# Substitutions in a minibinder modelled against a putative FabZ

The surface covered by the binder comprised the edge of a β-strand, a neighbouring helix and several loops. It belonged to a putative 3-hydroxyacyl-(acyl-carrier-protein) dehydratase, FabZ, from Paraburkholderia ribeironis. All structures and binding outcomes here were computed, and none came from an experiment.

Target sequence: MNRSMNYTFDERQVRLILPHRVPMLLVDRVSECSLSLDSMQAIKQITVGDSMMFRSRHGHDIFPPTLVIEALAQSCGLLMKLRWLRSQGVDVAAFAGGDDTVLEAVRIPYSVLAETRARQLRLVRPGNSLRLNIQLTLERGSMARFTASAMGETGLHTELDVLLAFPEYTT

Starting binder, 63 residues: VIPIYIRPLDEDTVNVRVRNDKGNVADVRVKLDPGKQYTRLRIKLDEDESVDAVFPFPPLLLL

The two are predicted to dock like this:
Amino acid sequence: MNRSMNYTFDERQVRLILPHRVPMLLVDRVSECSLSLDSMQAIKQITVGDSMMFRSRHGHDIFPPTLVIEALAQSCGLLMKLRWLRSQGVDVAAFAGGDDTVLEAVRIPYSVLAETRARQLRLVRPGNSLRLNIQLTLERGSMARFTASAMGETGLHTELDVLLAFPEYTT
Amino acid sequence: VIPIYIRPLDEDTVNVRVRNDKGNVADVRVKLDPGKQYTRLRIKLDEDESVDAVFPFPPLLLL
Repeated sequence: MNRSMNYTFDERQVRLILPHRVPMLLVDRVSECSLSLDSMQAIKQITVGDSMMFRSRHGHDIFPPTLVIEALAQSCGLLMKLRWLRSQGVDVAAFAGGDDTVLEAVRIPYSVLAETRARQLRLVRPGNSLRLNIQLTLERGSMARFTASAMGETGLHTELDVLLAFPEYTT
Repeated sequence: VIPIYIRPLDEDTVNVRVRNDKGNVADVRVKLDPGKQYTRLRIKLDEDESVDAVFPFPPLLLL
């Protein structure tokens, strides 16, 4: 028997954790999340139907680089919200298995982007599929740092260092 | 390769700093539109290069 060493979360489960909605929900699903909740891979598909494209000076549609950064930040926030839930005694494994009732007694606090440092290496266009890789590197008080990357089929699109704050965690 | 630095300053303002390989720097304070889910702008670095930016409102809520 091959036991899963990762959680996965579908679109419905992501919506139960993240408050963002279309067009600003930029995480389609979680394809891998470590059982320790310190790393994650999320998925963002870039389609011709996306409403936030810019037309380049050369006539190509471009998905905004800052939205790639936002998608990575939302993925970091998602990982931290899962860690918050665990710290509150929520059975995250049961939630991952489809038991939404484990969330009923808990309010998920908001987080804020404190700052990012990003390197854009490749533009993102319709037809790209982004693997959003997230690694928690430091958690201290109400702050957490992550390294993250957006990987497409042709290589690395974006590298990111993210600092998130959790204003309500002090209570 | 384009370095991009983003720092929310308050509930409706973000600072974004962008640099290109030629050393051109754009350091922009963006006022977000509270009547919209997001604000769109193009940050120009030189005659041939710009960064397309979209910031959600409010930027302080990665909820």

Initially, the binder's first strand paired with the target's edge strand at T116, A118 and Q120. Its fourth and fifth strands lay against target M24, F54 and T66, and its leucine-rich tail reached target Y110 to L113. Each mutant was made from, and compared with, the best design so far, termed the reference. All substitutions were in the binder.

## 1. P3T and P56L

The mutant was superior to the start by the score and became the reference. In the fifth strand, P56 had touched only target M24, whereas leucine also reached L67 and E70, plausibly filling that largely nonpolar patch better. Position 3 remained marginal to the interface. Neither substitution was tested alone.

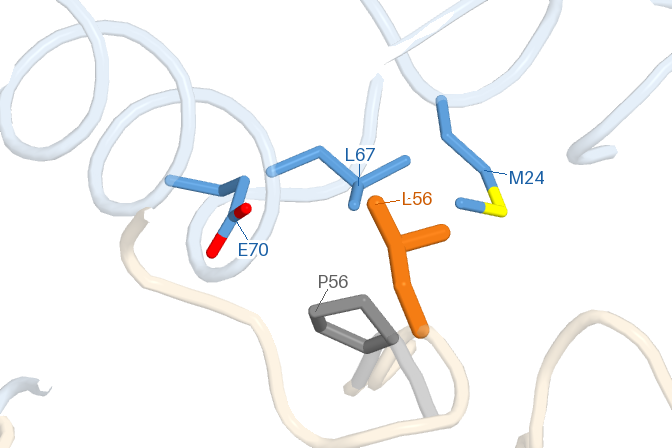
P56L beside target M24, L67 and E70, with the old side chain gray, the new one orange and target residues blue. Here and below, any dashes link polar atoms that lie close in one sampled model; only those that persist from model to model count as bonds in the text.

## 2. V1Y and L61M

This pair was predicted to be severely damaging. V1 had rested on target R119 and L121, and tail residue L61 on target E70 and L113. The mutant could not be placed reliably, so its contacts offered no explanation.

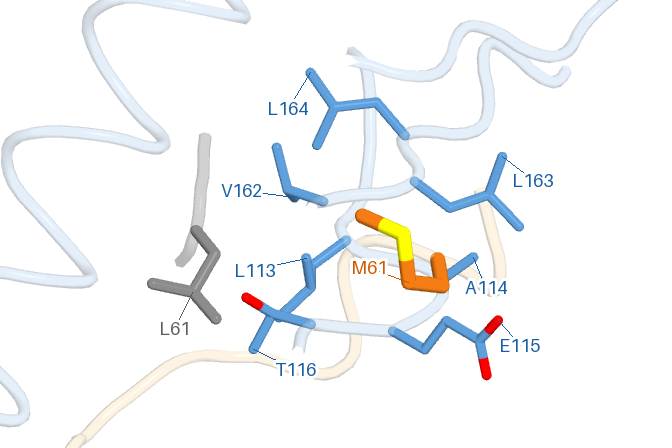
L61M, overlaid on the earlier design's pose, near target L113 to T116 and V162 to L164.

## 3. V54I and L61G

Predicted binding was essentially unchanged. Isoleucine kept the valine's contacts with target F54, P64, T66 and L67 and added M52. Glycine gave up the leucine's packing, but its backbone hydrogen-bonded to target E70 and S111.

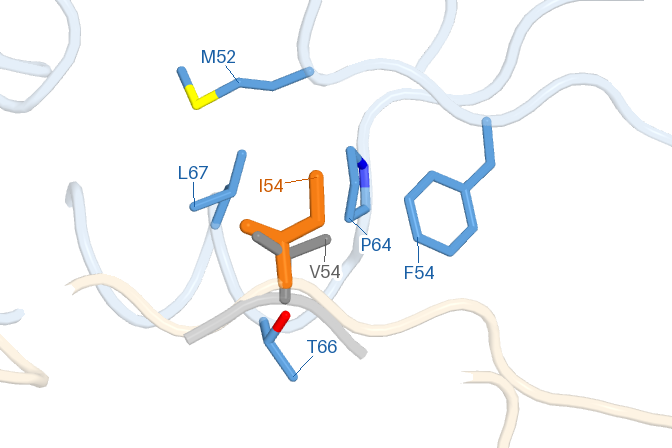
V54I among target M52, F54, P64, T66 and L67.

## 4. V1G and T3I

Both changes together were predicted to be tolerated. Glycine lost the packing on target R119 and L121, while I3 settled against target R117, perhaps an even trade.

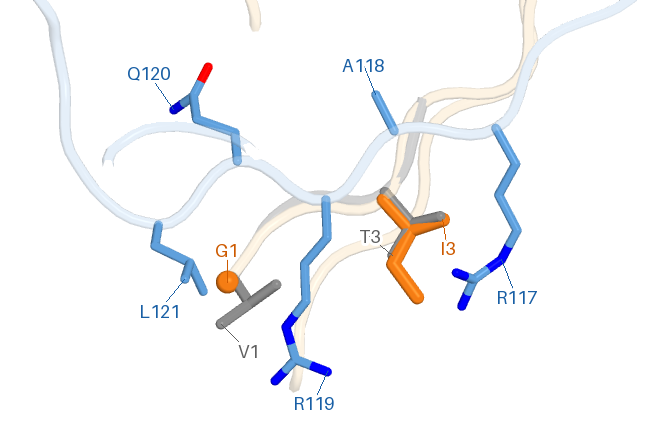
T3I and V1G along target R117 to L121.

## 5. I6L and Y38K

The score hardly moved. L6 preserved the strand pairing with target T116 and the packing on I69. In the fourth strand, Y38 had lacked a steady partner in the reference; lysine touched target M52 and hydrogen-bonded to the S51 backbone, without evident benefit.

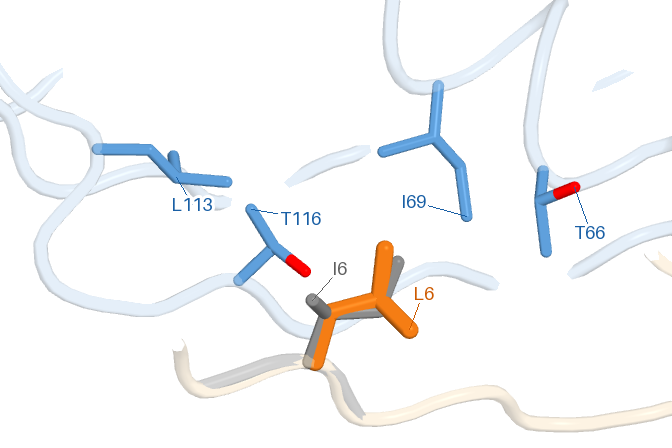
I6L near target T66, I69, L113 and T116.

## 6. V1G and L61G

The double glycine mutant was predicted to bind about as tightly as the reference. Both positions lost their packing, suggesting that neither side chain was essential. New interactions may have compensated: G61 formed a backbone hydrogen bond with target V112, and binder D21 a salt bridge with target R119.

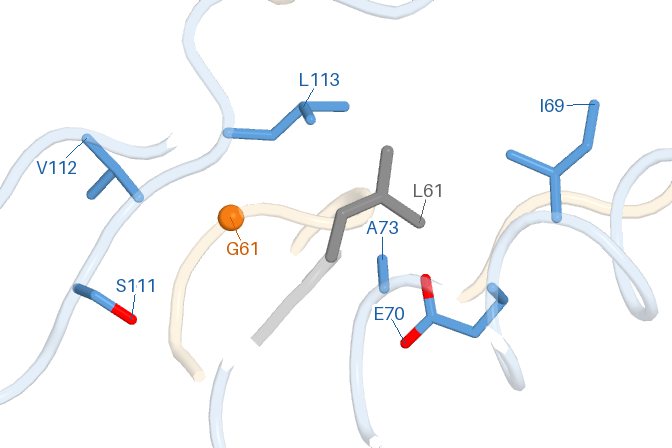
L61G near target E70, S111, V112 and L113.

## 7. T3V and A53V

These substitutions were neutral by the score. V3 packed against target R117 and V53 against target T66, where their predecessors had only grazed the surface. Extra nonpolar contact there apparently counted for little.

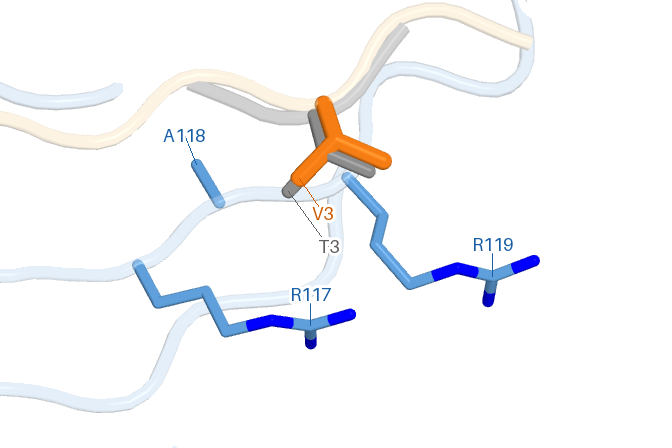
T3V beside target R117, A118 and R119.

## 8. P8R and L56P

No net change in stability was predicted. Arginine supplied the backbone NH that proline lacks, and the strand pairing extended to target A114, while packing at position 8 shifted from target L113 to V112. Restoring P56 forfeited target L67 and E70, so a gain and a loss may have cancelled.

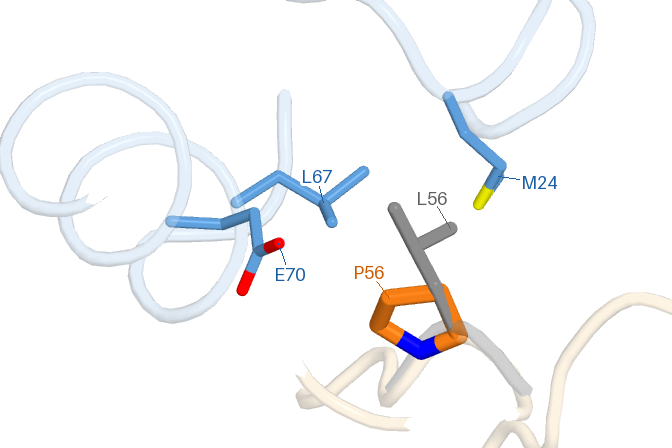
L56P beside target M24, L67 and E70.

## 9. P8R and V54I

This mutant scored level with the reference. R8 again paired with target A114, and I54 again reached target M52. Because L56 was intact here, the longer pairing seemed insufficient by itself to assure a gain.

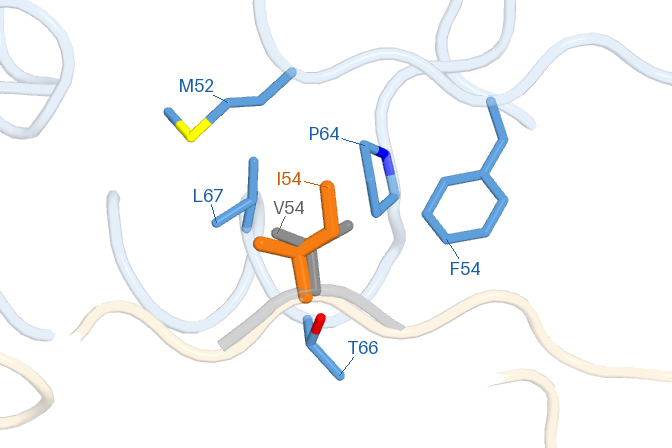
V54I against target M52, F54, P64, T66 and L67.

## 10. P8R and F57S

The combination was predicted to stabilize the complex and became the reference. R8 replaced the proline's contact on target L113 with packing on V112 and A114 and a backbone bond to A114. Loop residue F57 had only brushed target M24, and serine found no lasting partner. The earlier P8R mutants had been neutral, so removing the phenylalanine may have mattered, although the contacts did not show how.

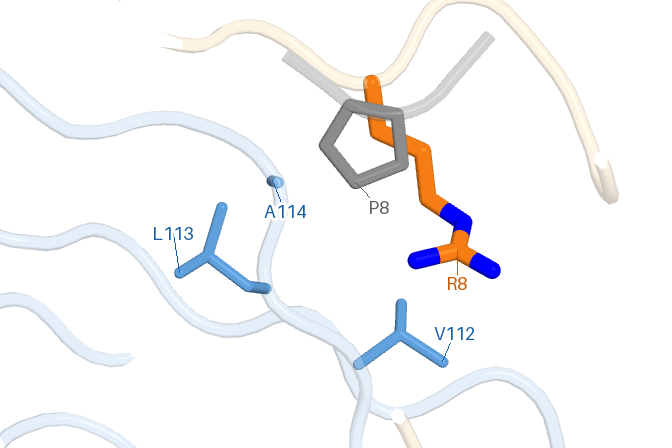
P8R beside target V112, L113 and A114.

## 11. R7F and R8I

Weaker binding was predicted. F7 lay on target E115 as arginine had, but without a complementary charge. I8 retained the backbone bond to target A114 yet packed on L113 instead of V112 and A114. Either change could have been responsible.

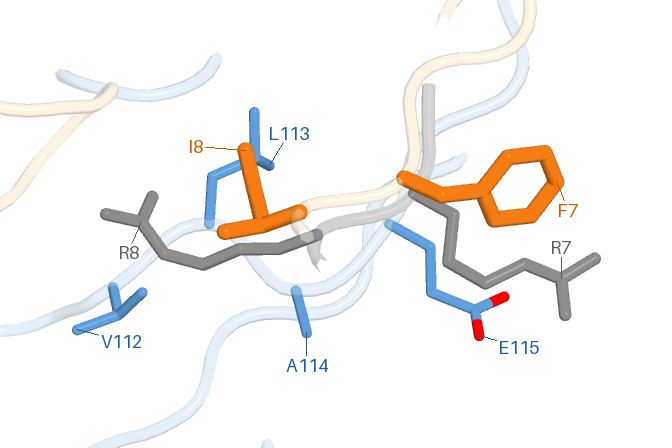
R8I and R7F along target V112 to E115.

## 12. I6K and L60Y

The predicted effect was advantageous, and this mutant replaced the reference. K6 kept the pairing with target T116 and exchanged packing on I69 for L113, consistent with lysine's long aliphatic stem serving as a nonpolar surface. In the tail, Y60 stayed on target M24 and added a hydrogen bond from its backbone to H20. The contributions were not separated.

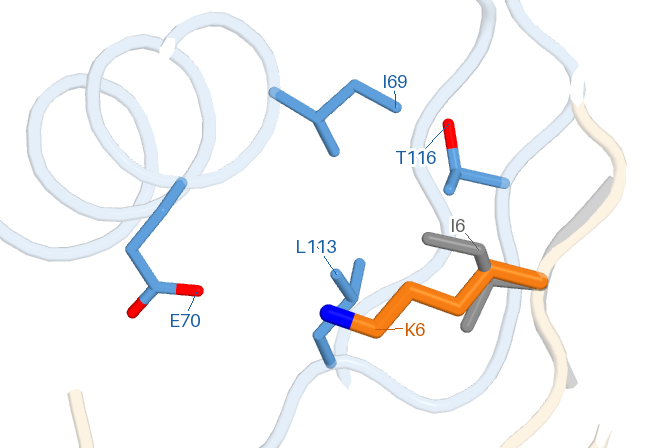
I6K near target I69, E70, L113 and T116.

## 13. Y5T and E49D

The substitutions were predicted to be tolerated. Threonine largely lost the tyrosine's packing on target R117, suggesting that the ring was dispensable. Neither acidic residue at position 49 engaged the target consistently.

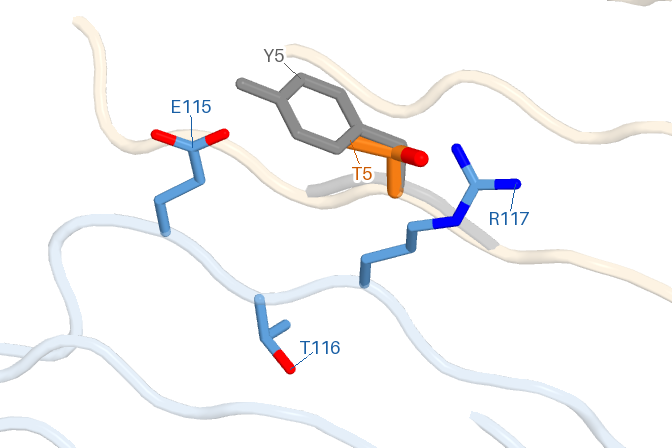
Y5T beside target E115, T116 and R117.

## 14. D52K and L56R

The mutant was predicted to destabilize the complex greatly. R56 formed a salt bridge with target E70 but lost the leucine's packing on M52 and L67, and binder Y60 lost its bond to target H20. A charged group probably suited this patch poorly. However, K52, still resting on target F54, reversed a charge and may have contributed.

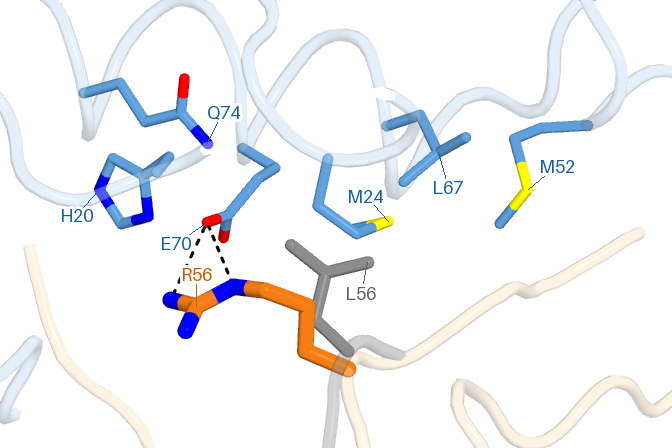
L56R among target H20, M24, M52, L67, E70 and Q74.

## 15. R8H and R40K

By the score, this mutant was inferior. Like isoleucine before it, H8 kept the backbone bond to target A114 but packed on L113 in place of V112 and A114. K40 reproduced the arginine's hydrogen bond to the target M53 backbone and its packing on F54. This pointed tentatively to position 8.

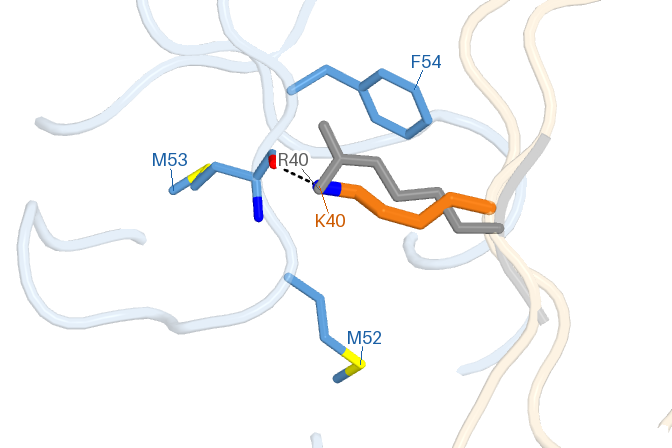
R40K beside target M52, M53 and F54.

## 16. V1W and I2T

The complex was predicted to be less stable. Tryptophan added target R119 to the valine's contact with L121, and T2 maintained the backbone pairing with target Q120. These contacts did not account for the decline.

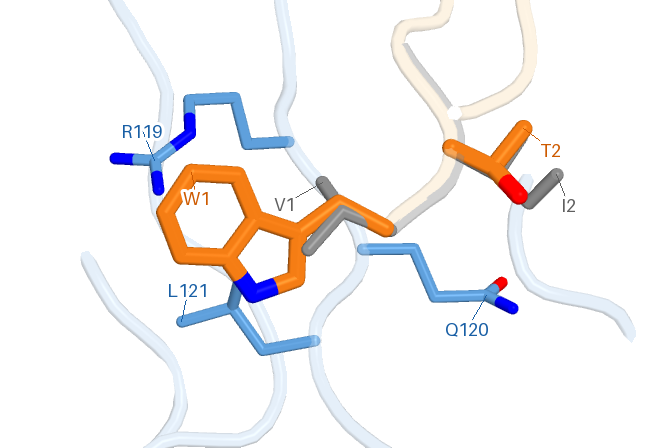
V1W and I2T near target R119, Q120 and L121.

## 17. I2L and L63N

This mutant was predicted to bind more weakly. L2 still paired with target Q120. The terminal L63 had packed on target A73, Q74 and L164, with backbone bonds to K81 and S111, whereas asparagine only skimmed target P19 and Y110. Loss of a hydrophobic anchor was the likelier cause, though it was not isolated.

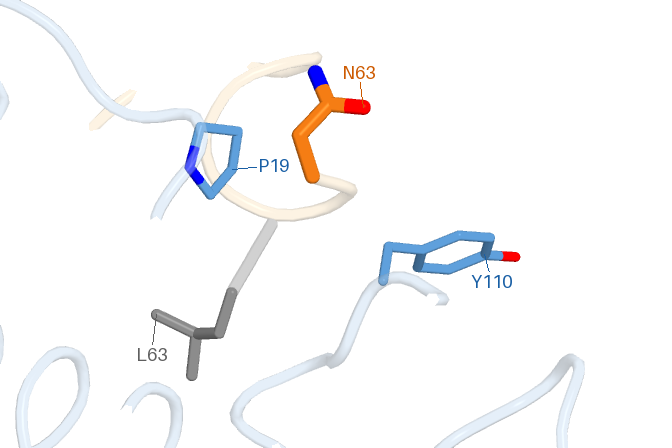
L63N near target P19 and Y110, with the old binder overlaid on the new pose.

## 18. V1A and V54S

Predicted binding held steady. Alanine made only glancing contact around target L121. Serine lost target F54 but retained P64, L67 and the backbone bond to T66, suggesting that side-chain size at position 54 mattered little over the range tried.

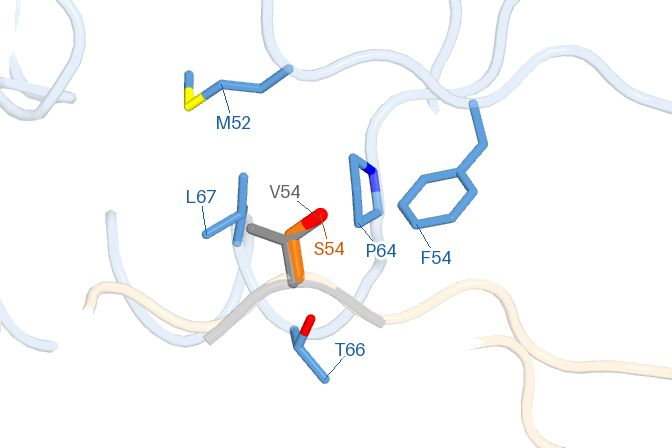
V54S among target M52, F54, P64, T66 and L67.

## The best design and the target's preferences

Mutant 12 was the best overall, carrying P3T, I6K, P8R, P56L, F57S and L60Y. It was far superior to the start by the score, and its interface was predicted with confidence.

Final binder: VITIYKRRLDEDTVNVRVRNDKGNVADVRVKLDPGKQYTRLRIKLDEDESVDAVFLSPPYLLL

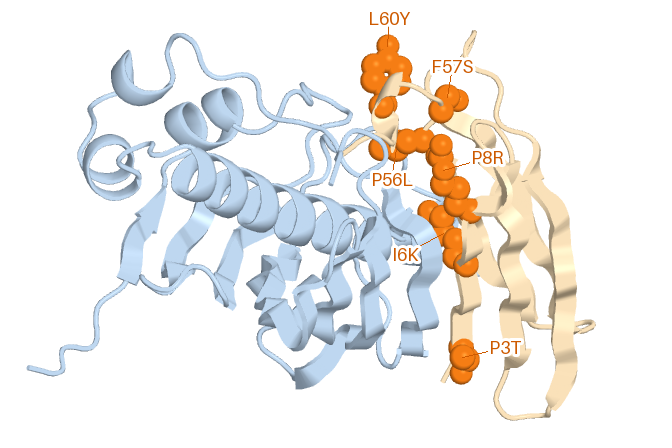
The whole final complex, with the target pale blue, the binder pale orange and side chains differing from the start as orange spheres.

Substitutions were always paired, so preferences at single positions remained inferences. The predictions favored a binder strand paired through positions 2, 4, 6 and 8 with target Q120, A118, T116 and A114. Along it, they favored nonpolar I4 against target P65 and I69, and the long, basic side chains of K6, R7 and R8. Beside the strand, the preferred arrangement placed L56 on target M24, M52, L67 and E70, with a small S57 next to it and Y60 on target M24. Binder R40 and the backbone of position 54 supplied hydrogen bonds, and hydrophobic L63 anchored the tail near target A73 and L164.

Positions 3, 5 and 54 accepted varied side chains, and position 1 accepted small ones. The predictions argued against D52K with L56R and V1Y with L61M most strongly. They also disfavored the mutants that put tryptophan at position 1, replaced I2 or R7, shortened R8, or placed a polar residue at position 63.